# Side-chain swaps in an antibody Fv against the putative HNH nuclease YajD

The starting design is an antibody Fv modelled against helices and loops of YajD, a putative HNH nuclease from Bacillota. All structures and binding outcomes here are computed, with no measurements behind them.

Target sequence: MALKKTCACGKIIDYNQKYCKECEKKYEQERRESNKQYDRHVRYSKDNIKYSKFYHSAEWVKVRQVAIVRDHALCQDCLKENRITPYDTVHHIVPIKQDWDKRLDVDNLVCLCESCHQKRHKELK

Starting design: VH: EVQLLESGPELVRLGASVKVSCKASGYTFTFDFIYWVKQSHGKSLEWIGYIYILLGKASYNQKFKGKATLTVDKSSSTAFMHLNSLTSEDSAVYYCARFYDNGYGPIPFAYWGQGTSVTVSS VL: DIVMTQAAPSVPVTPGESVSISCRSSKSLVGSNGDSRLYWFLQRPGQSPQLLIYRASNRFSGVPDRFSGSGSGTAFTLRISKVEAEDVGVYYCMQSIETPLTFGGGTKLDVK

The predicted pose of the binder on its target:
Amino acid sequence: MALKKTCACGKIIDYNQKYCKECEKKYEQERRESNKQYDRHVRYSKDNIKYSKFYHSAEWVKVRQVAIVRDHALCQDCLKENRITPYDTVHHIVPIKQDWDKRLDVDNLVCLCESCHQKRHKELK
Amino acid sequence: EVQLLESGPELVRLGASVKVSCKASGYTFTFDFIYWVKQSHGKSLEWIGYIYILLGKASYNQKFKGKATLTVDKSSSTAFMHLNSLTSEDSAVYYCARFYDNGYGPIPFAYWGQGTSVTVSS
Amino acid sequence: DIVMTQAAPSVPVTPGESVSISCRSSKSLVGSNGDSRLYWFLQRPGQSPQLLIYRASNRFSGVPDRFSGSGSGTAFTLRISKVEAEDVGVYYCMQSIETPLTFGGGTKLDVK
């Protein structure tokens, strides 16, 4: 039997699917609106165009979802301390500005809450 | 179609306990959080806590530790909130709400139950 | 705890007019990735709250485009253009940058 998983709406779908048909339509609309906010917040800068395009790419959306499913939507640093905390971001362990080639490496991704995300940023030099 | 259906109104005695249910339909519980919110009459909303469905583990607003207990029954797709030692200050409408992830991050309180009115009488 | 303040408890409005509802937080709501963890809800009379705006400026699915959110940091605005009679209710802001999750006191939109 092929592996199954649950869509956010509760429908059973194949593990290889991201969403059911109805949820895919909703997510596409919400994704477009989220992209508008992201572009508005990123200060327009010639150096930021490359990274902005990456974060809107289909490849990023796909690998980001793989990391969320792997991490069960939980902050992994909190989980190591037996705390159950919803994630806030999918963090690149090695930043994409430091190693662009690792931008889509799922092993370079981890779900973190805001507090743990800030802690990891402070530890980078 | 996702729905969160809460149990009906409750009239309970001072000092008693009450259990409010929140039944999910249109999806299977997996990587999901159910939030609980209190709204006293004519007042704002207060977050009580959330429960992570897969592990049945909860996190609470400190104000409600000792007052509220959150549980889940995965076989019936139902989340529960138990309130103990009821006083008149516990009279309120209690909502459950659902976590949602649109692929760009979590959205707390994305979908809400219809509310359960709890009235504490002496 | 982060205090969310909606200074106006009530705002009268005539259908067809535009209105803005303000919300302030006692601490910055900006996450390390640059977004603001601020959410707007509408509670119509006799109904449960419904999500309108997530992360300061994004309309939730099914929300009409006459609703828009703006602001960052500690000051936020919900704008409703061309108000309709069905927009009557109480509007709440909420923050999710840290626990406990906290709501504003609400602003009642009194559509005349």

Numbering is sequential along each chain, and antibody residues are marked heavy or light. Heavy Phe31, Phe33, Tyr50 and Tyr52 cover a loop patch formed by target His72, Leu74, Ile84 and Pro86. In CDR-H3, heavy Asp101 hydrogen-bonds to target Tyr87, and heavy Pro106 rests against target Tyr87 and Asp88. Light Arg37 forms a salt bridge with that aspartate, while light Ser32 hydrogen-bonds to target Glu114 and His117.

## 1. Heavy Gly103Lys

Heavy Gly103Lys leaves computed binding about level and is not kept. This CDR-H3 position trades a backbone hydrogen bond to target Arg64 for packing against target Val61. As the pose shifts, heavy Tyr104 gains target His56 and heavy Phe33 loses target Ile84, so the changes may cancel.

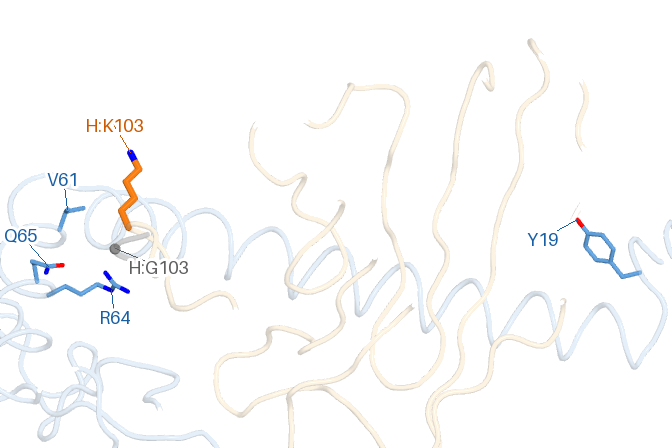
Heavy Gly103Lys near target Val61, Arg64 and Gln65, with the old side chain gray, the new one orange and target residues blue. These views use one predicted model apiece and draw its polar contacts as dashes; a bond that most other predictions lack is treated as absent in the text.

## 2. Light Ser61His

Light Ser61His ranks alongside the starting design, which stays. The CDR-L2 serine only grazes target Lys26, and histidine finds no lasting partner, although the Fv moves and brings heavy Phe99 against target Pro86.

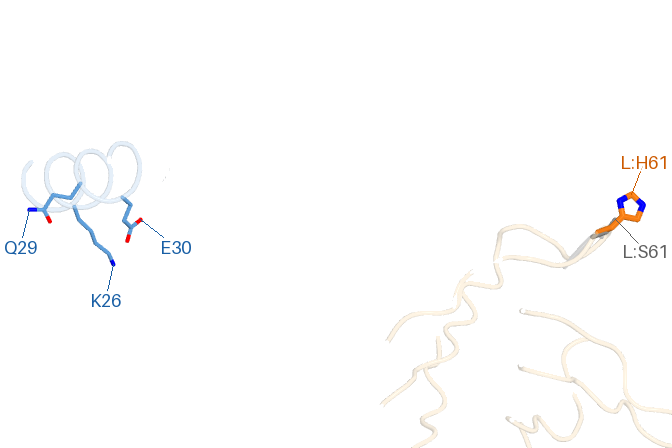
Light Ser61His near target Lys26, Gln29 and Glu30.

## 3. Heavy Tyr27Trp + light Asn33Arg

Heavy Tyr27Trp + light Asn33Arg is expected neither to help nor to hurt, and is set aside. In an altered pose, the CDR-H1 tryptophan loses tyrosine's faint contact with target Cys9 and Gly10. The CDR-L1 arginine reaches target Thr89, whereas asparagine has no regular partner.

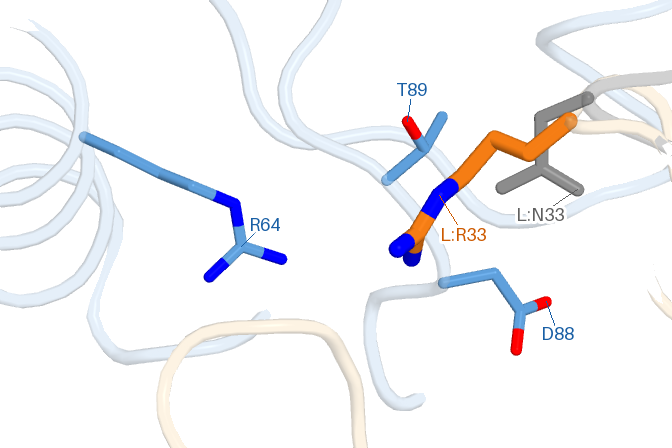
Light Asn33Arg near target Arg64, Asp88 and Thr89, with the old binder overlaid on the new pose.

## 4. Heavy Thr28Ala

Predicted affinity hardly moves with heavy Thr28Ala, so threonine stays. A hydrogen bond between the CDR-H1 backbone and that of target Gly10 disappears, suggesting that this link is dispensable.

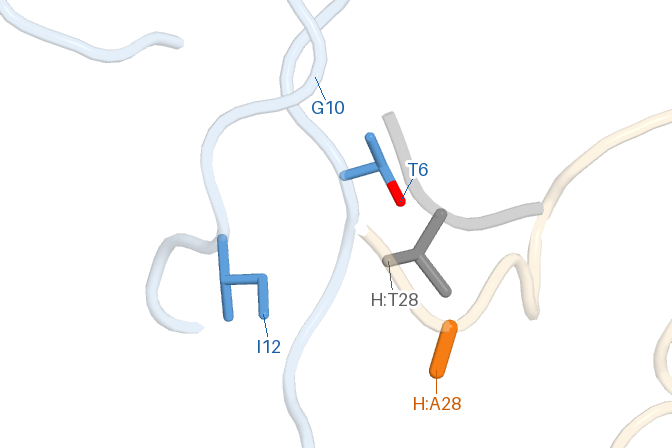
Heavy Thr28Ala near target Thr6, Gly10 and Ile12.

## 5. Heavy Gly105His + light Arg37Tyr

Heavy Gly105His + light Arg37Tyr is predicted to stabilize the complex and becomes the running best. The CDR-L1 tyrosine gives up the salt bridge to target Asp88 but still lies against it, adding packing and a hydrogen bond to target Glu114. The pose shifts, and light Arg55 bonds to the backbone of target Asp88.

In CDR-H3, glycine skims target Arg64 and Tyr87, while histidine skims only Arg64. The tyrosine's contacts are more conspicuous, but neither swap can be credited alone.

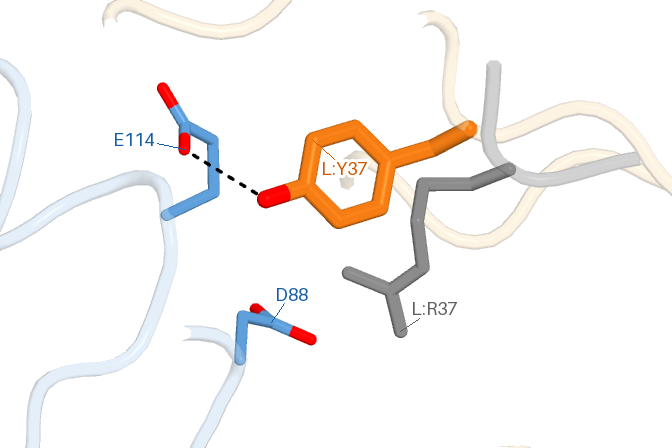
Light Arg37Tyr beside target Asp88 and Glu114.

## 6. Heavy Tyr35Phe

Heavy Tyr35Phe ranks worse than the running best and is dropped. Removing the hydroxyl ends a marginal CDR-H1 contact with target Pro86, and the pose changes. So faint a contact does not readily explain the loss.

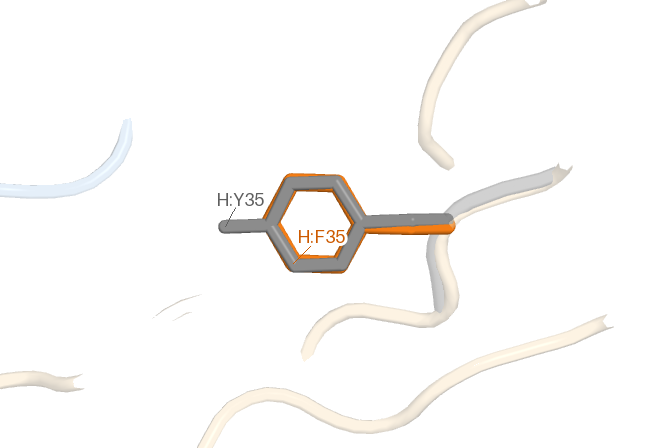
Heavy Tyr35Phe, with the old binder overlaid on the new pose and no target residue close enough to draw.

## 7. Light Tyr37Lys

Light Tyr37Lys makes little difference to computed binding, and tyrosine is retained. Lysine forfeits the ring's packing and its hydrogen bond to target Glu114, but restores a salt bridge with target Asp88. Light Asn33 also bonds to target Thr89. This acidic patch apparently accepts either a cation or a polar aromatic.

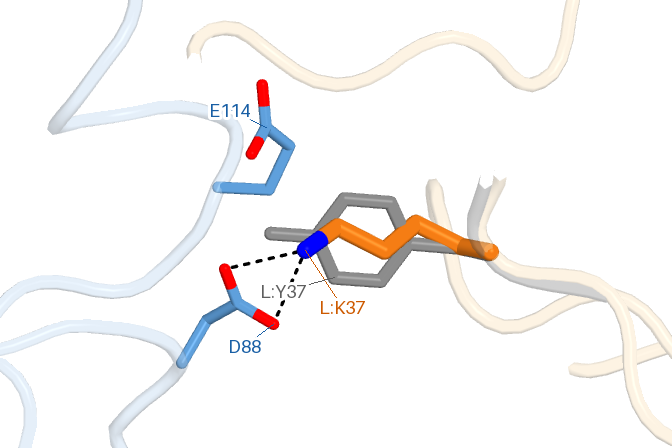
Light Tyr37Lys beside target Asp88 and Glu114, with the old binder overlaid on the new pose.

## 8. Heavy Pro106Ile

Heavy Pro106Ile is expected to reduce affinity and is discarded. Isoleucine keeps the packing against target Tyr87 but not Asp88, and in the shifted pose light Arg55 loses its bond to that aspartate's backbone. Proline's rigid ring may hold CDR-H3 in a shape that serves both chains.

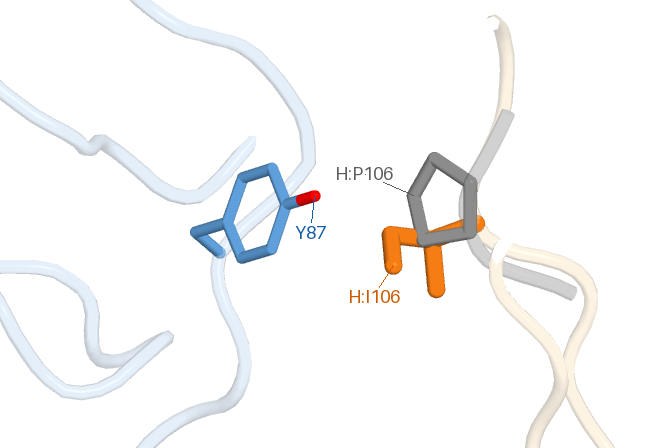
Heavy Pro106Ile beside target Tyr87, with the old binder overlaid on the new pose.

## 9. Light Ile97Ser

With light Ile97Ser the ranking is essentially unchanged, and isoleucine stays. Packing from CDR-L3 against target Glu114 dwindles to a graze, and light Ser32 loses its side-chain hydrogen bond to the same glutamate. Neither contact seems essential.

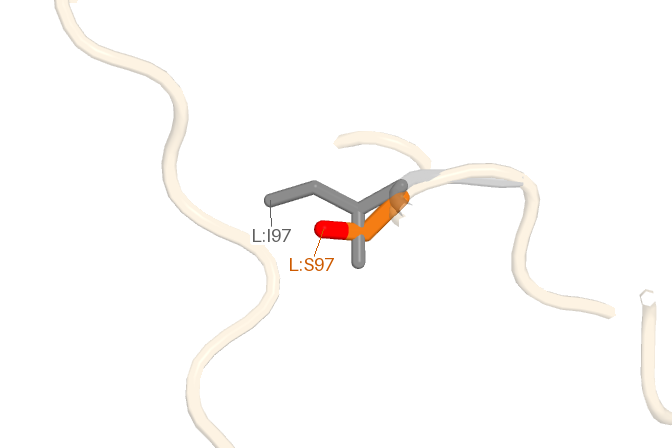
Light Ile97Ser, with the old binder overlaid on the new pose and no target residue in drawing range.

## 10. Heavy Tyr104Thr + light Arg55Thr

Computed binding goes down with heavy Tyr104Thr + light Arg55Thr, and neither swap is kept. Heavy Thr104 preserves the backbone hydrogen bond to target Arg64 but loses the ring's packing against target Val61. In CDR-L2, light Thr55 lacks arginine's bond to the target Asp88 backbone. Both threonines may be too short, though their effects cannot be separated.

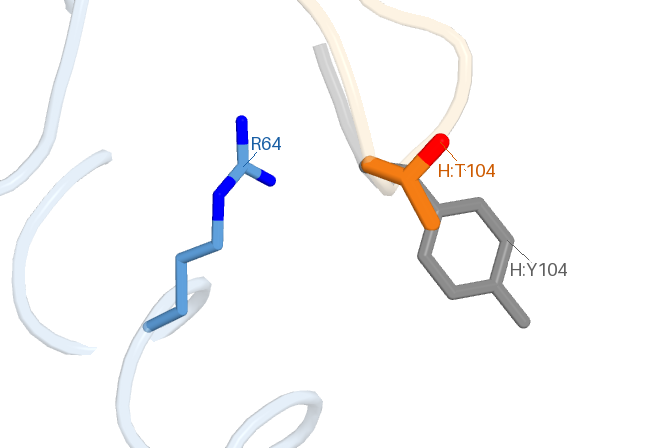
Heavy Tyr104Thr beside target Arg64, with the old binder overlaid on the new pose.

## 11. Light Gly31Leu

Light Gly31Leu is predicted to destabilize the complex, so glycine remains. Leucine settles against target Glu114 and Gln118, which glycine scarcely reaches. However, the pose moves and light Ser32 loses both its backbone and side-chain hydrogen bonds to target Glu114. The added bulk probably costs more in polar bonding than it returns in packing.

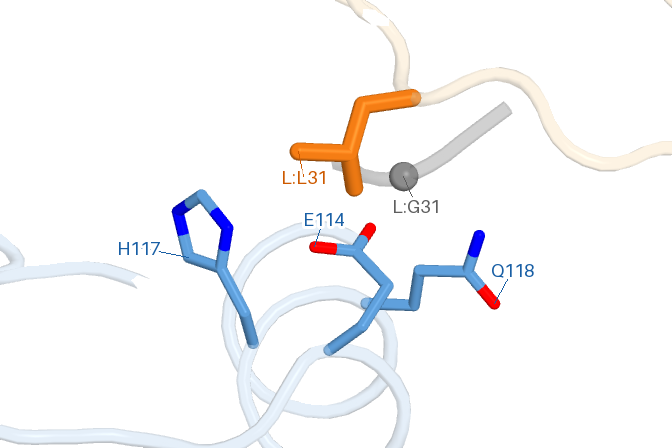
Light Gly31Leu near target Glu114, His117 and Gln118, with the old binder overlaid on the new pose.

## 12. Heavy Asp101Tyr

Heavy Asp101Tyr ranks far worse and is rejected. In the running best, this aspartate forms a salt bridge with target Arg64 and a hydrogen bond to target Tyr87. The mutant cannot be placed reliably, so its contacts are unknown, but a bulky neutral ring is plausibly a poor substitute for a compact carboxylate.

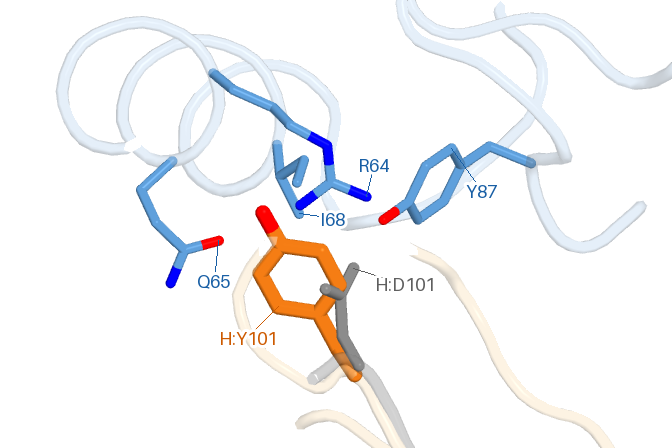
Heavy Asp101Tyr laid onto the earlier design's pose, near target Arg64, Gln65, Ile68 and Tyr87.

## 13. Light Val30Leu

Light Val30Leu is expected to enhance affinity and is carried forward. Either side chain at this CDR-L1 position only brushes target Gln118, and heavy Tyr104 loses its packing against target Val61. The contacts do not account for the gain.

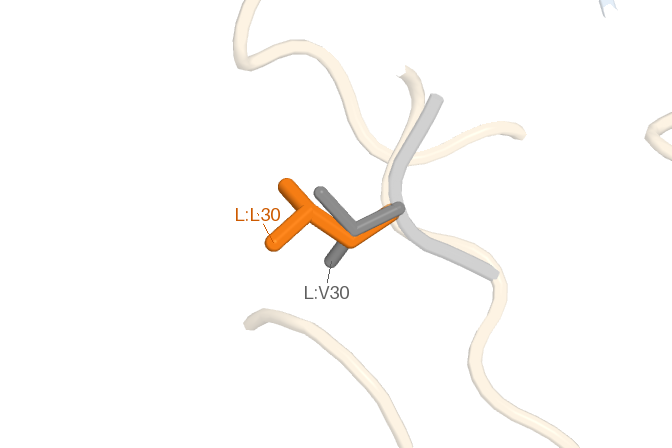
Light Val30Leu, with the old binder overlaid on the new pose and no target residue near enough to show.

## 14. Heavy Phe99Arg

Computed binding goes up with heavy Phe99Arg, which joins the running best. Where phenylalanine leans on target Tyr87, the CDR-H3 arginine lies against target Pro86 and hydrogen-bonds to the Tyr87 backbone. Heavy Phe33 regains target Ile84 and heavy Tyr104 regains target Val61, while heavy Tyr50 loses its bond to the target Ile84 backbone. A long side chain tipped with donors seems to suit a loop offering both nonpolar surface and a backbone carbonyl.

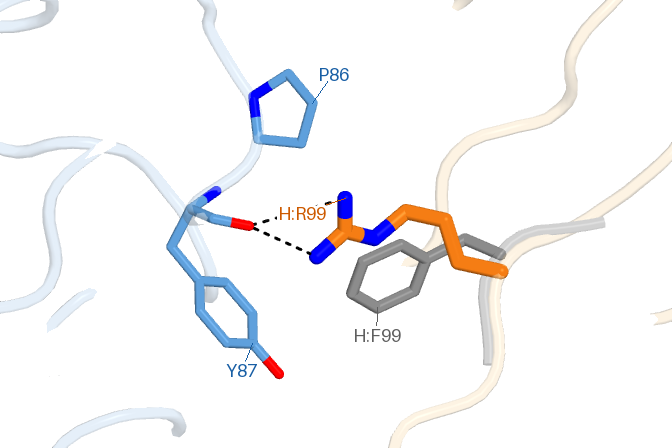
Heavy Phe99Arg beside target Pro86 and Tyr87, with the old binder overlaid on the new pose.

## 15. Heavy Arg99Tyr + light Leu30Val

Heavy Arg99Tyr + light Leu30Val is expected to hurt greatly and is not adopted. Tyrosine replaces arginine's packing and hydrogen bond with glancing contacts to target Ala73 and Tyr87. In the shifted pose, heavy Phe33 leaves target Ile84 and heavy Tyr50 recovers its bond there. Light Val30 still just brushes target Gln118. Each swap removes a residue favored on its own, so both probably contribute.

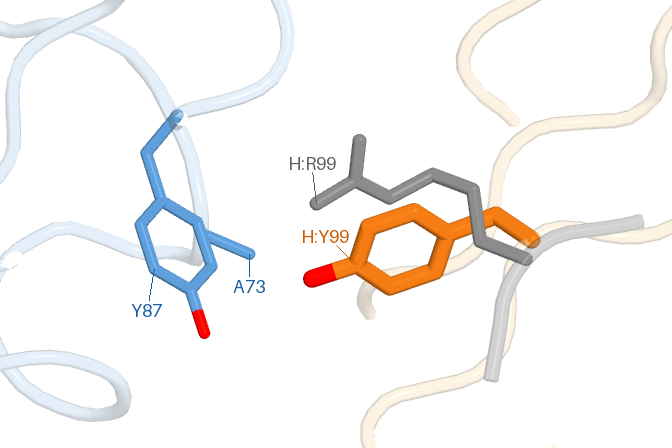
Heavy Arg99Tyr near target Ala73 and Tyr87, with the old binder overlaid on the new pose.

## 16. Heavy Tyr104Arg

Heavy Tyr104Arg ranks about level with the running best, which stands. Arginine keeps the backbone bond to target Arg64 and the packing against target His56, exchanging contact with target Val61 for a hydrogen bond to that histidine. Either large side chain appears adequate.

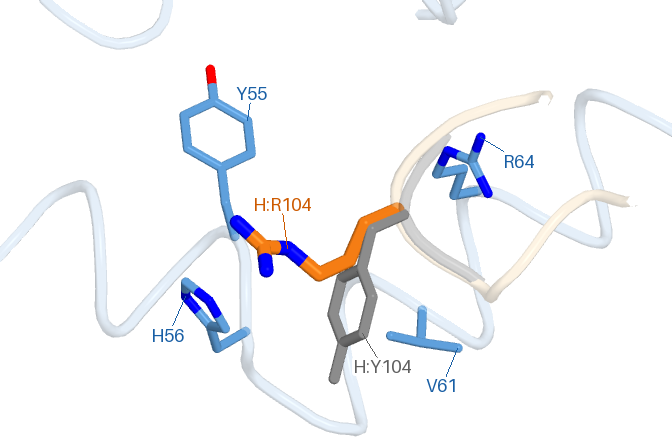
Heavy Tyr104Arg near target Tyr55, His56, Val61 and Arg64.

## The resulting design and what YajD favors

The best design combines heavy Phe99Arg + heavy Gly105His + light Val30Leu + light Arg37Tyr. It ranks far better than the start, and its interface is predicted with confidence.

Final design: VH: EVQLLESGPELVRLGASVKVSCKASGYTFTFDFIYWVKQSHGKSLEWIGYIYILLGKASYNQKFKGKATLTVDKSSSTAFMHLNSLTSEDSAVYYCARRYDNGYHPIPFAYWGQGTSVTVSS VL: DIVMTQAAPSVPVTPGESVSISCRSSKSLLGSNGDSYLYWFLQRPGQSPQLLIYRASNRFSGVPDRFSGSGSGTAFTLRISKVEAEDVGVYYCMQSIETPLTFGGGTKLDVK

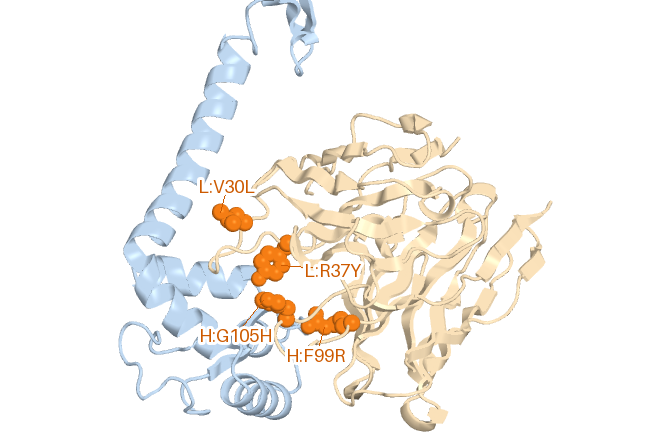
The final complex, with the target pale blue, the binder pale orange and side chains that differ from the start as orange spheres.

The predictions favor a CDR-H3 fitted to target Arg64 and the stretch from Pro86 to Asp88: a compact acid at heavy 101, a long hydrogen-bond donor at heavy 99, proline at heavy 106, and tyrosine or arginine at heavy 104. Heavy-chain aromatics cover target His72, Leu74, Ile84 and Pro86, although the main rings there go untested.

Around target Asp88 and Glu114, the models accept tyrosine or lysine at light 37 and favor glycine at light 31, leaving light Ser32 free to bond. They prefer leucine to valine at light 30, and probably benefit from the reach of light Arg55. They disfavor bulk at light 31, aromatics at heavy 99 or 101, isoleucine at heavy 106, and removal of the heavy Tyr35 hydroxyl.